The target was an acyl-CoA dehydrogenase/oxidase C-terminal domain-containing protein from green plants (Viridiplantae).

Target sequence: MVQNCDIQLEDVFVPDDDRLPGANSFQDLVDSLSFSRVMAAWVSIGIAVGVYDACHRYLGERKQFGVPLATFQLNQEKLVRMLGNIQAMWLLGWRLCKLHGSGKMTTGQASLGKAWITKQARETVALGRELLGGNGIVTDFHVGKAFCDMETVYTYEGSYDVNALIVAREISGISSIRPTSSRL

Starting minibinder: SIREEVLQDPDFRKEVQEVLDEKAEQVQKVLKKYLKEIDEIAEEAGEFSLDAMRRQAEAIVKGHQEWHAVMDELAEELYAAYKKAEAKVKASH

Predicted structure:
């Protein structure tokens, strides 16, 4: 069982002209890891949209001085900032999906996109918490905690996925090397 | 070592290849399904459609959960294949 994901396995593997049966299958699994980072970023987008929806709904339903809270300029300004952040995150997330679908997405683009989207989602959630707290709205669900818990899950998933594919790569690489070495 | 013998076992190598082929096919189906869905939602939506953005995020989250399940199965099946071959090699000693 592989327990350390920082192993030196990648430096010993197979020249391209000694293809394994199923080398395309292994590469497809590896490619899905890059896209998993984009998918994780989309979870952050979904959380941010959900927080915005909750804020907009609460402010539209609650009243002060006979009018919904959503009509007050300070609340509208926070909602607009949240929505602007969400649209930017969405456009980047969608662009990454298109790059992946066309085979043009690099690992760097996926990692940078996830990092940026996650950061913006955290800021958008923070705006929502400030908006609800500033209007005396208390919820049983801590949106910020859910966001932090989601980041923890994605961190563990990435580590687990890397370990599984390191093992698969070792097995696949050894199989390719052994058939080539057997061409005595 | 036992590990080296397991990695050279033809039955183990065949089982690993079968798992990789099956899971790669499953992963490709998951990714194609949800990439197509988010494109369709985007084509239906105009600018500033919060509902379309929510629907796209929900579709991708579901796809991520399905992808994760396939990757978990991959890891479990590779581990099971290794342990089965390990027991066979140990019994031959």
């Amino acid at each position: 069982m592989v327990q350390n994901c920082d192993i030196q396995l990648e430096d010993v593997f197979v020249p391209d002209d000694d293809r394994l049966p199923g080398a395309n299958s292994f590469q497809d699994l590896v490619d899905s890891l890059s896209f998993s980072r984009v998918m994780a970023a989309w979870v952050s987008i979904g959380i941010a949209v959900g927080v915005y929806d909750a804020c907009h709904r609460y402010l539209g339903e609650r009243k002060q001085f006979g009018v919904p809270l959503a009509t007050f300029q300070l609340n509208q300004e926070k909602l607009v900032r949240m929505l602007g952040n969400i649209q930017a995150m969405w456009l980047l997330g969608w662009r990454l999906c298109k790059l992946h679908g066309s085979g043009k997405m690099t690992t760097g683009q996926a990692s940078l996109g996830k990092a940026w989207i996650t950061k913006q989602a955290r800021e958008t959630v923070a705006l929502g918490r400030e908006l609800l707290g500033g209007n005396g709205i208390v919820t049983d669900f801590h949106v910020g905690k859910a966001f932090c818990d989601m980041e923890t899950v994605y961190t563990y998933e990435g580590s687990y996925d890397v370990n599984a594919l390191i093992v698969a790569r070792e097995i696949s690489g050894i199989s390719s090397i052994r058939p080539t070495s057997s061409r005595l | 070592s036992i590990r080296e013998e397991v990695l050279q076992d033809p039955d183990f190598r065949k089982e690993v290849q079968e798992v990789l082929d099956e899971k790669a096919e499953q992963v490709q189906k998951v990714l194609k399904k949800y990439l197509k869905e988010i494109d369709e939602i985007a084509e239906e939506a105009g600018e500033f459609s919060l509902d379309a953005m929510r629907r796209q995020a929900e579709a991708i989250v579901k796809g991520h959960q399905e992808w994760h399940a396939v990757m978990d199965e991959l890891a479990e099946e590779l581990y099971a294949a290794y342990k089965k071959a390990e027991a066979k090699v140990k019994a031959s000693h």

All structures and binding effects described here were predicted by computation, and none was measured.

## Mutant 1: V27F

V27, on the binder's second helix, rested against target L29. Replacing it with phenylalanine was predicted to weaken binding severely. No reliable bound arrangement emerged, possibly because the ring needed more room than this spot offered. The starting design remained the best so far.

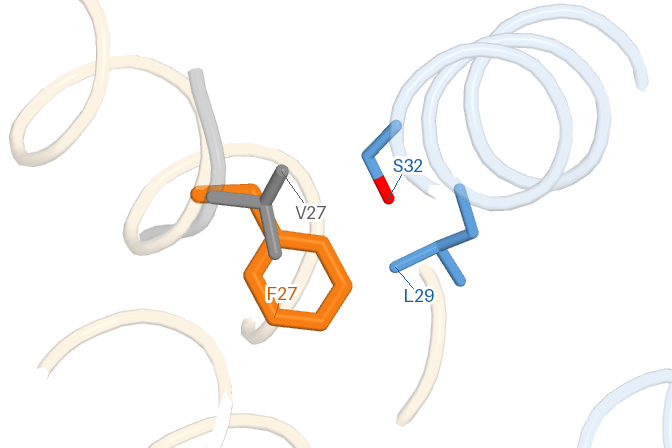
V27F overlaid on the earlier design's pose, with the old side chain in gray, the new one in orange and target L29 and S32 in blue. Here and below, any dashes link polar atoms that lie close in one sampled model; only those that persist from model to model count as bonds in the text.

## Mutant 2: H64T

On the binder's third helix, H64 packed against target M39 and hydrogen-bonded to target E157. A threonine here was expected to reduce affinity sharply and was not kept. The complex could not be modelled with confidence, but a short, branched side chain probably failed to span the gap that the ring had filled.

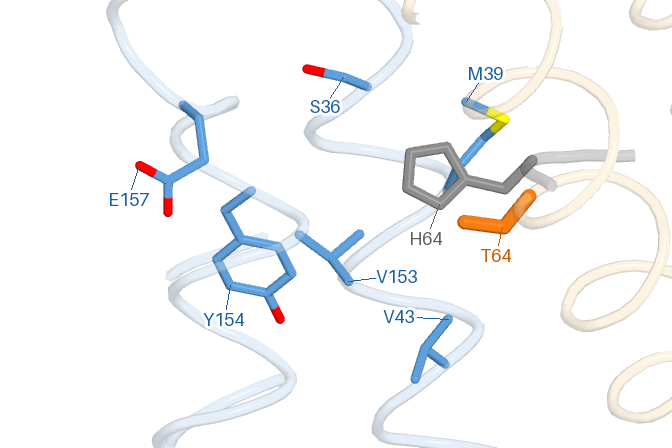
H64T with target S36, M39, V43, V153, Y154 and E157.

## Mutant 3: K23M, D72E and L78M

These binder positions made only glancing contacts: K23 with target L29, D72 with target Y160, and L78 with target A164 and A168. Together the edits were predicted to be damaging, and they were dropped. The mutant's placement was uncertain, and such light original contacts did not explain the loss.

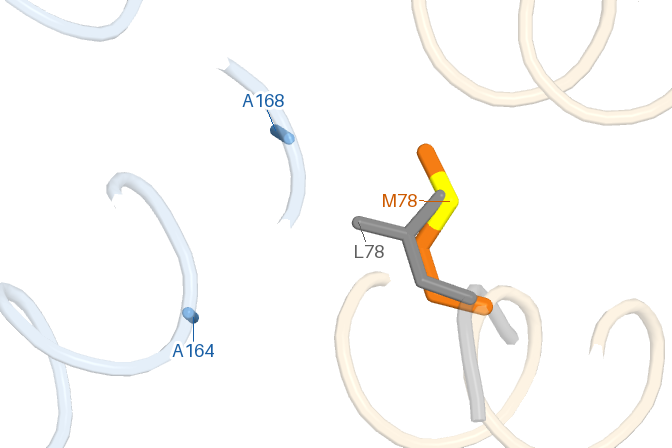
L78M overlaid on the earlier design's pose, beside target A164 and A168.

## Mutant 4: L50I, H64I and W67Y

Along the binder's third helix, L50 touched target Y52, and H64 met target M39 and E157. Binder W67 hydrogen-bonded to target S32 and also lay against target L33, S36, M39 and D161.

The combination was predicted to weaken binding greatly, leaving the starting design in place. No convincing complex was found. Removing the ring at binder position 64 was a plausible cause, given H64T, although either of the other edits could have contributed.

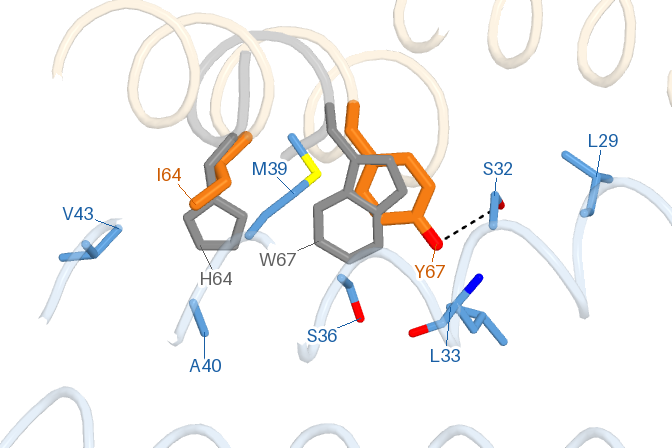
W67Y and H64I among target residues including S32, L33, S36, M39 and V43.

## Mutant 5: V27I

This edit added a single carbon to binder V27, next to target L29. It was expected to reduce affinity, so valine stayed. Isoleucine still touched L29, and binder L7, L50 and D72 gained contacts with target I171, L83 and Y160, respectively. Those gains did not explain the decline, but both edits at position 27 suggested a site that disfavored anything larger than valine.

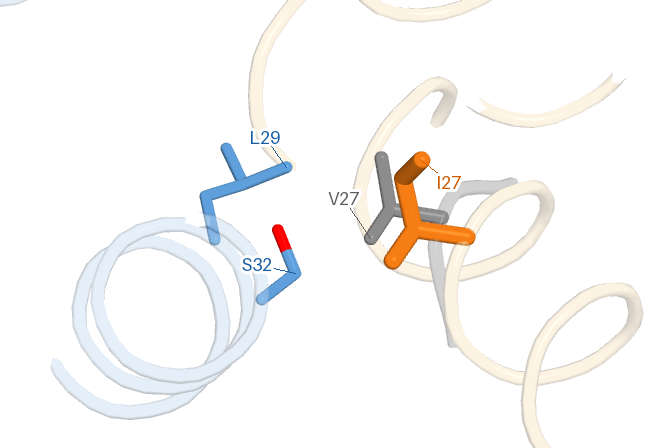
V27I beside target L29 and S32.

## Mutant 6: L31Q

L31, on the binder's second helix, sat against target S32, F35 and M39. Swapping it for glutamine was predicted to strengthen binding, and this mutant became the best design so far.

Q31 kept the F35 contact and formed a hydrogen bond to target H100, while binder H68 picked up target Y156. Glutamine may have suited this mixed surface because its carbon stem could lie on an aromatic ring while its amide reached a polar neighbor.

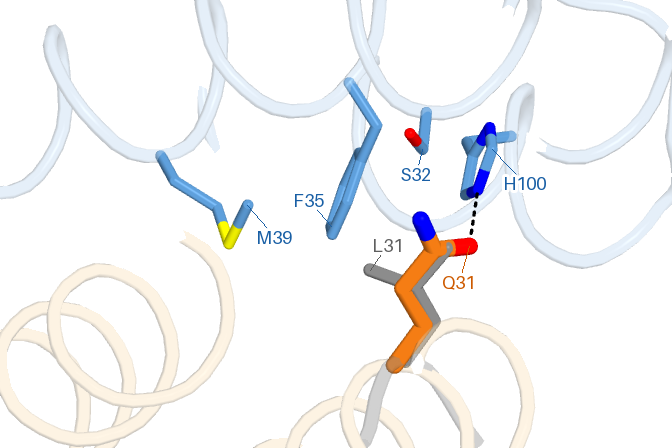
L31Q with target S32, F35, M39 and H100.

## Mutant 7: D39G

Farther along the same helix, binder D39 formed a salt bridge with target K98. Glycine in its place was predicted to be highly damaging and was discarded. There was no dependable model of the complex, but the edit removed a complementary charge and introduced a residue that tends to destabilize helices. Either could have mattered.

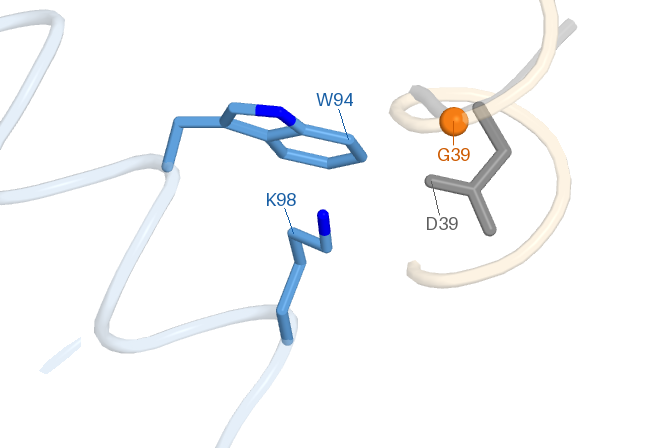
D39G beside target W94 and K98.

## Mutant 8: L7N

L7, on the binder's first helix, only grazed target E170 and I171. Asparagine was predicted to be tolerated, with no gain to carry forward. N7 made no lasting contact with the target, suggesting that the leucine had contributed little.

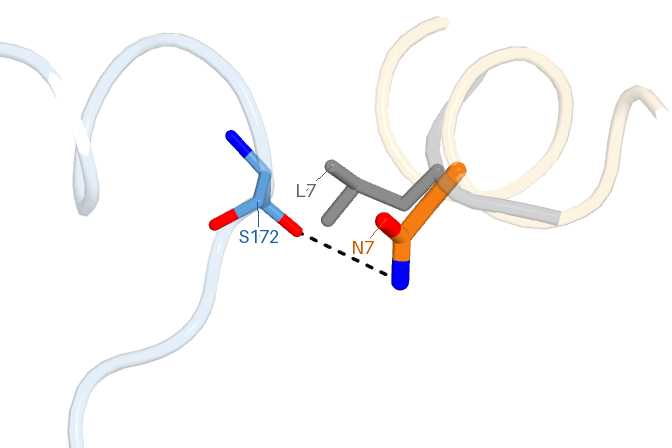
L7N near target S172, with the old binder overlaid on the new pose.

## Mutant 9: K23I, A57L and A75W

Binder K23 brushed target L29, A57 lay close to target W42 and G46, and A75 just reached target A164. The three edits were expected to reduce affinity substantially, and none was retained. The binder could not be placed reliably. Enlarging two target-facing alanines may have crowded the interface, though no edit was tested alone.

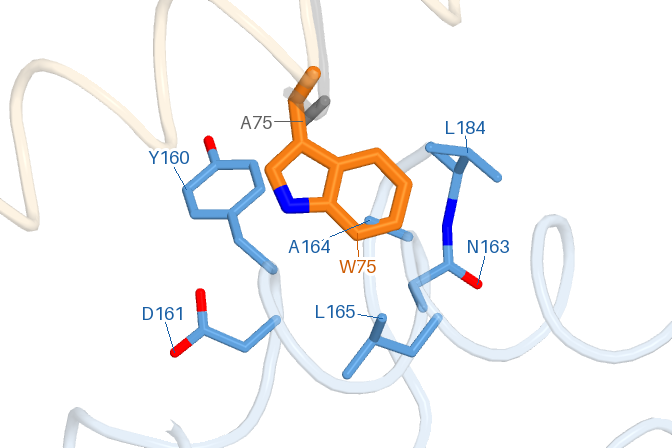
A75W overlaid on the earlier design's pose, near target residues including Y160, D161, A164 and L165.

## Mutant 10: A24F

The small A24 on the binder's second helix nestled against target S25. Phenylalanine here was predicted to weaken binding drastically, so alanine stayed. No trustworthy bound structure resulted. The two backbones probably approached closely enough to admit a methyl group but exclude a ring.

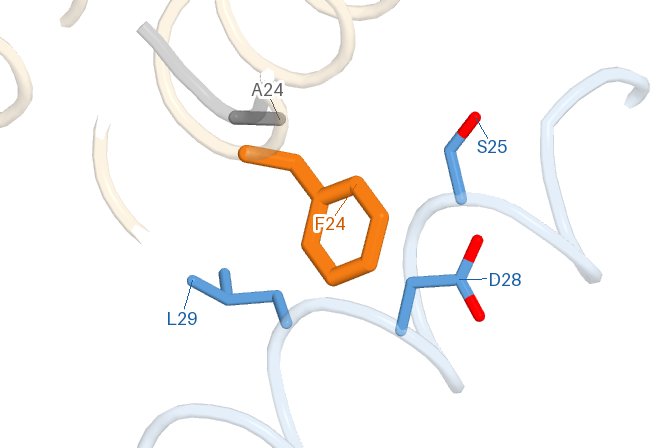
A24F with target S25, D28 and L29.

## Mutant 11: L7Y

Binder L7, in faint contact with target E170 and I171, was changed to tyrosine. Predicted affinity hardly moved, and the L31Q mutant remained the best design so far. Y7 settled against E170, while binder H68 lost target Y156. With both asparagine and tyrosine tolerated, position 7 appeared peripheral.

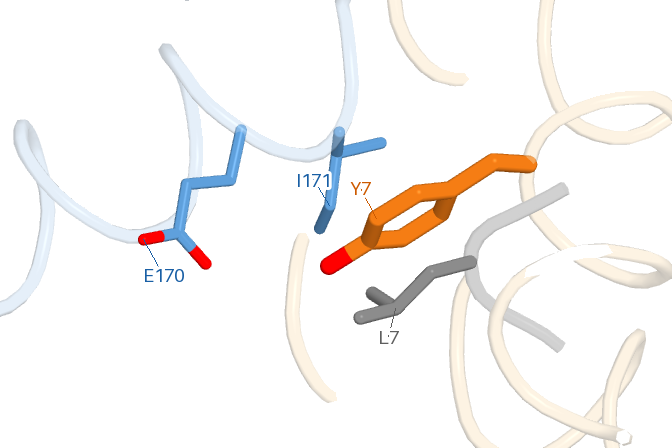
L7Y beside target E170 and I171.

## Mutant 12: I60G

I60, on the binder's third helix, pressed against target M39 and W42. Removing its side chain was expected to enhance affinity greatly, and I60G joined L31Q in the best design so far.

G60 only skimmed target M39, W42 and V43. On the binder's second helix, however, V30 and Y34 gained packing against target F35, and Q31 against target S32. Binder W67 and H68 lost their respective contacts with target M39 and Y156. The isoleucine may have acted as a wedge, making contacts of its own while holding the neighboring helix away from the target.

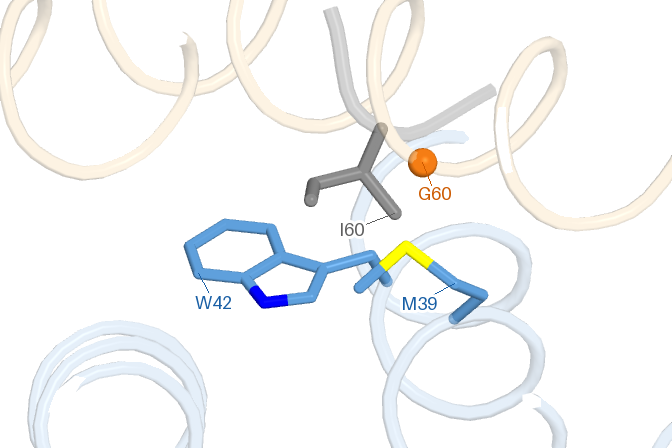
I60G facing target M39 and W42.

## Mutant 13: L20F, L74I and L78F

Of these three binder leucines, L20 touched target F26, L74 grazed target L29 and A164, and L78 rested on target A168. The edits were predicted to be roughly neutral and were not adopted.

F20 reached target F26 and L29, I74 packed against L29, and F78 met target V12. Gains elsewhere included a hydrogen bond from binder H68 to target E157, while binder V16 lost target I171. This region seemed to accept several hydrophobic arrangements about equally.

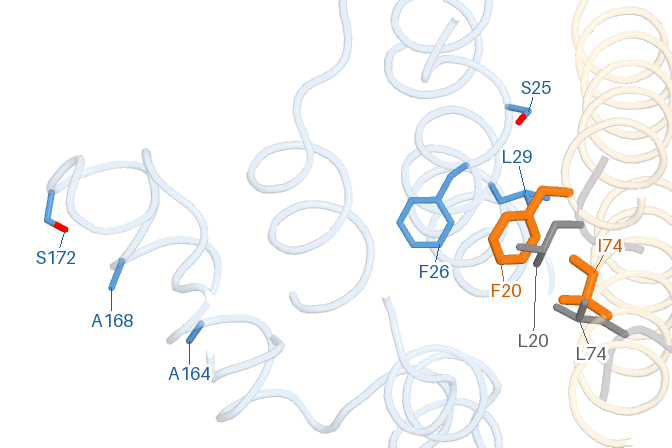
L20F and L74I with target residues including F26, L29, A164 and A168.

## Mutant 14: Y79H

Y79, on the binder's third helix, had no consistent partner on the target. Histidine was expected to leave affinity essentially unchanged and was not carried forward. H79 found no partner either, which probably explained the indifference. A new contact between binder M53 and target V49 brought no evident benefit.

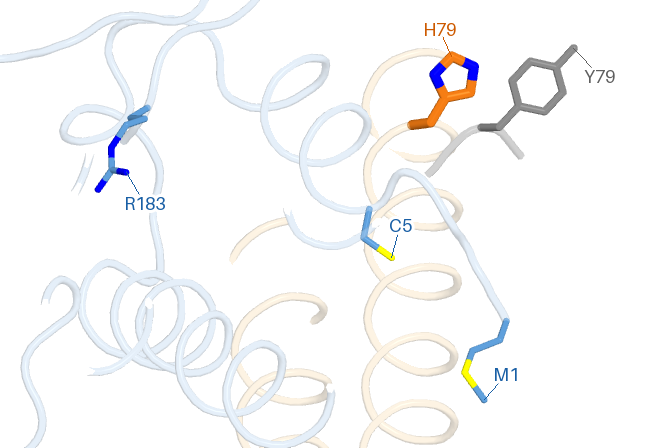
Y79H with target M1, C5 and R183.

## Mutant 15: R3E, R54K and W67Y

Binder R3 had no regular target contact, and R54 only brushed target V49. Binder W67 hydrogen-bonded to target S32 and also packed against target L33, F35, S36 and D161. This set was predicted to be tolerated, but it did not displace the best design so far.

E3 remained unengaged, while K54 lay against V49 and formed a salt bridge with target D53. Y67 preserved the hydrogen bonds and all of tryptophan's packing except that with L33. Tyrosine thus looked like a workable substitute here, probably because it also combines an aromatic face with a hydrogen-bond donor.

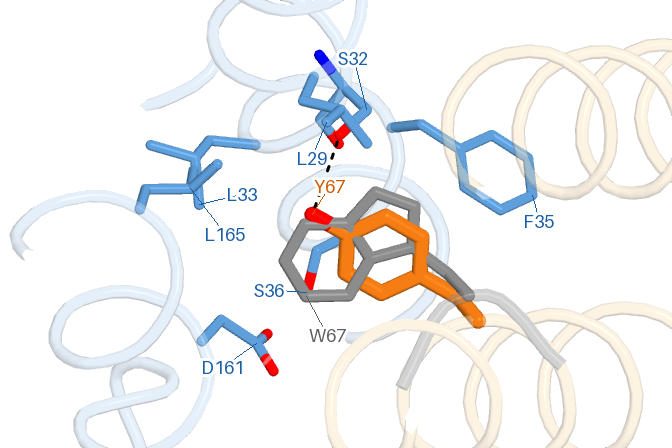
W67Y among target residues including S32, L33, F35, S36 and D161.

## Mutant 16: Q31M, V61T and H64Y

Binder Q31 touched target S32 and F35 and hydrogen-bonded to target H100. Binder V61 met target V43, and H64 now rested on target M39 and A40. The edits had little net effect on predicted binding and were set aside.

M31 packed against all three of glutamine's partners, T61 kept V43, and Y64 spread across target S36, M39, A40, V43 and Y156. Unless the edits offset one another, a long unbranched side chain could serve at position 31 without a hydrogen bond, and another ring could serve at 64.

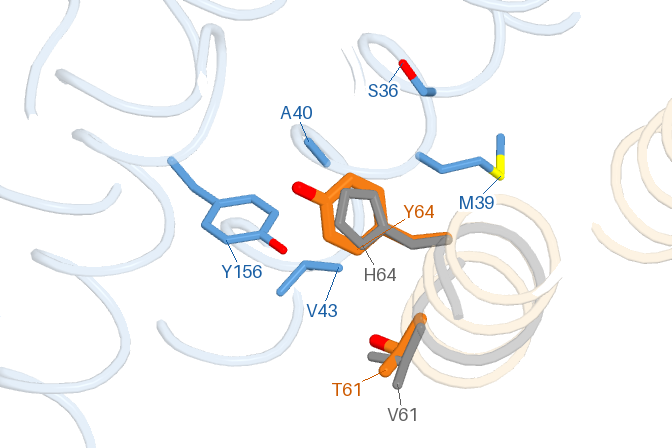
H64Y and V61T with target S36, M39, A40, V43 and Y156.

## Mutant 17: R13L, D21T and Q31G

On the binder's second helix, R13 lay near the similarly charged target R19, D21 hydrogen-bonded to target S25, and Q31 engaged target S32, F35 and H100. The trio was predicted to be severely damaging and was rejected.

L13 made no stable contact, T21 kept the hydrogen bond, and G31 scarcely reached F35 or H100. Despite some gains elsewhere, binder V30 and Y34 lost target F35, and binder I38 lost target M39. Looser packing around F35 was a likely cause, though Q31G was not tested separately.

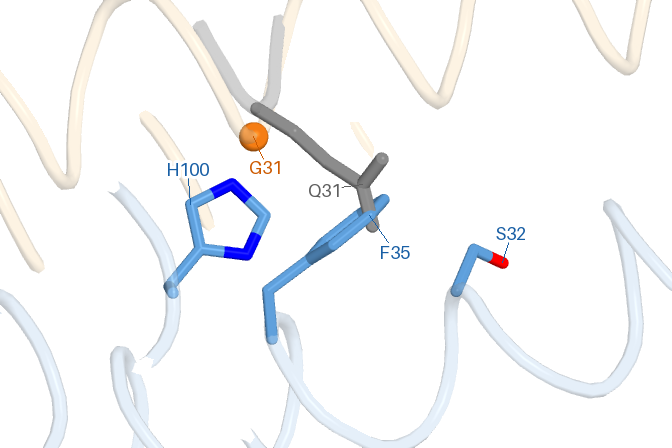
Q31G beside target S32, F35 and H100.

## Mutant 18: Q28K, A42G and V61T

Binder Q28 lightly touched target D28, A42 sat on target W94, and V61 met target V43. Together these edits were predicted to be advantageous, and all three were kept.

K28 formed a salt bridge with D28, and T61 stayed against V43. G42 largely gave up W94, which the adjacent binder E43 now contacted. Binder H64 gained target V43, while Q31 lost its hydrogen bond to target H100. The new charge pair and the rearrangement around W94 could both have helped, but their contributions could not be separated.

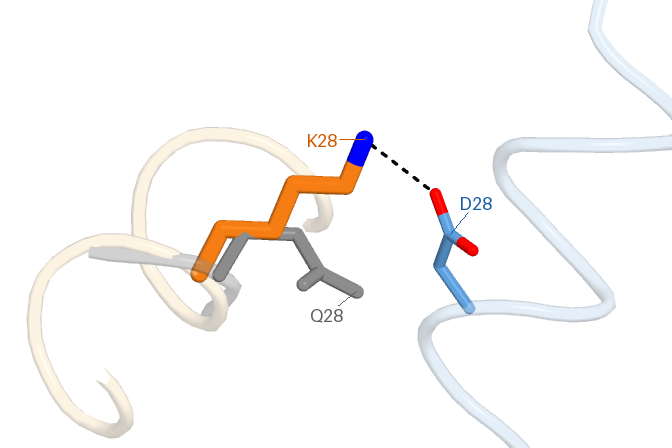
Q28K facing target D28.

## What this target wants from a binder

The best design overall combined Q28K, L31Q, A42G, I60G and V61T. Its interface was modelled with confidence, and it was predicted to bind much more strongly than the starting design.

Final sequence: SIREEVLQDPDFRKEVQEVLDEKAEQVKKVQKKYLKEIDEIGEEAGEFSLDAMRRQAEAGTKGHQEWHAVMDELAEELYAAYKKAEAKVKASH

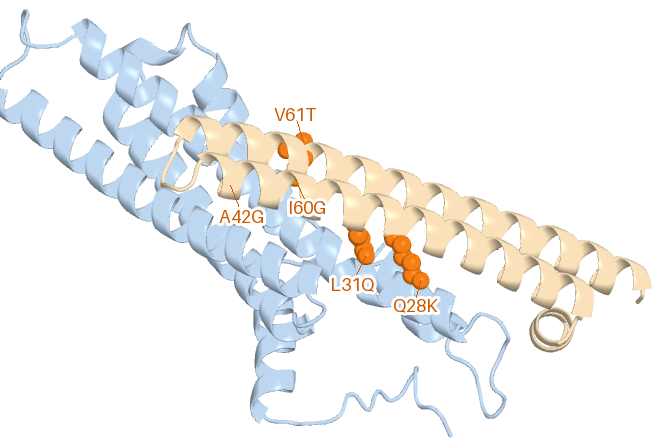
The final complex, with the target in pale blue, the binder in pale orange and side chains that differ from the start as orange spheres.

The predictions favored an interface carried by the binder's second and third helices, with small residues at the apparent tight spots: alanine at 24 against target S25, valine at 27 against target L29, and especially glycine at 60 opposite target M39 and W42.

Other binder positions appeared to need reach. Glutamine suited position 31 beside target F35, histidine suited 64 over target M39, and tryptophan supplied packing and hydrogen bonds from 67 to target S32. Within combined edits, methionine at 31 and tyrosine at 64 or 67 could also be tolerated. In the final model, binder F48 and M53 covered target W90, and complementary charges paired binder K28 with target D28, binder D39 and E43 with target K98, and binder R54 with target D53.

The predictions argued against added bulk at binder positions 24 and 27, branched aliphatic or short polar replacements for the ring at 64, and glycine at 39 or, less certainly, at 31. Positions 7 and 79 offered little to gain. Extra contacts alone were a poor guide, and the favored side chains seemed to be those that let both helices settle against the target together.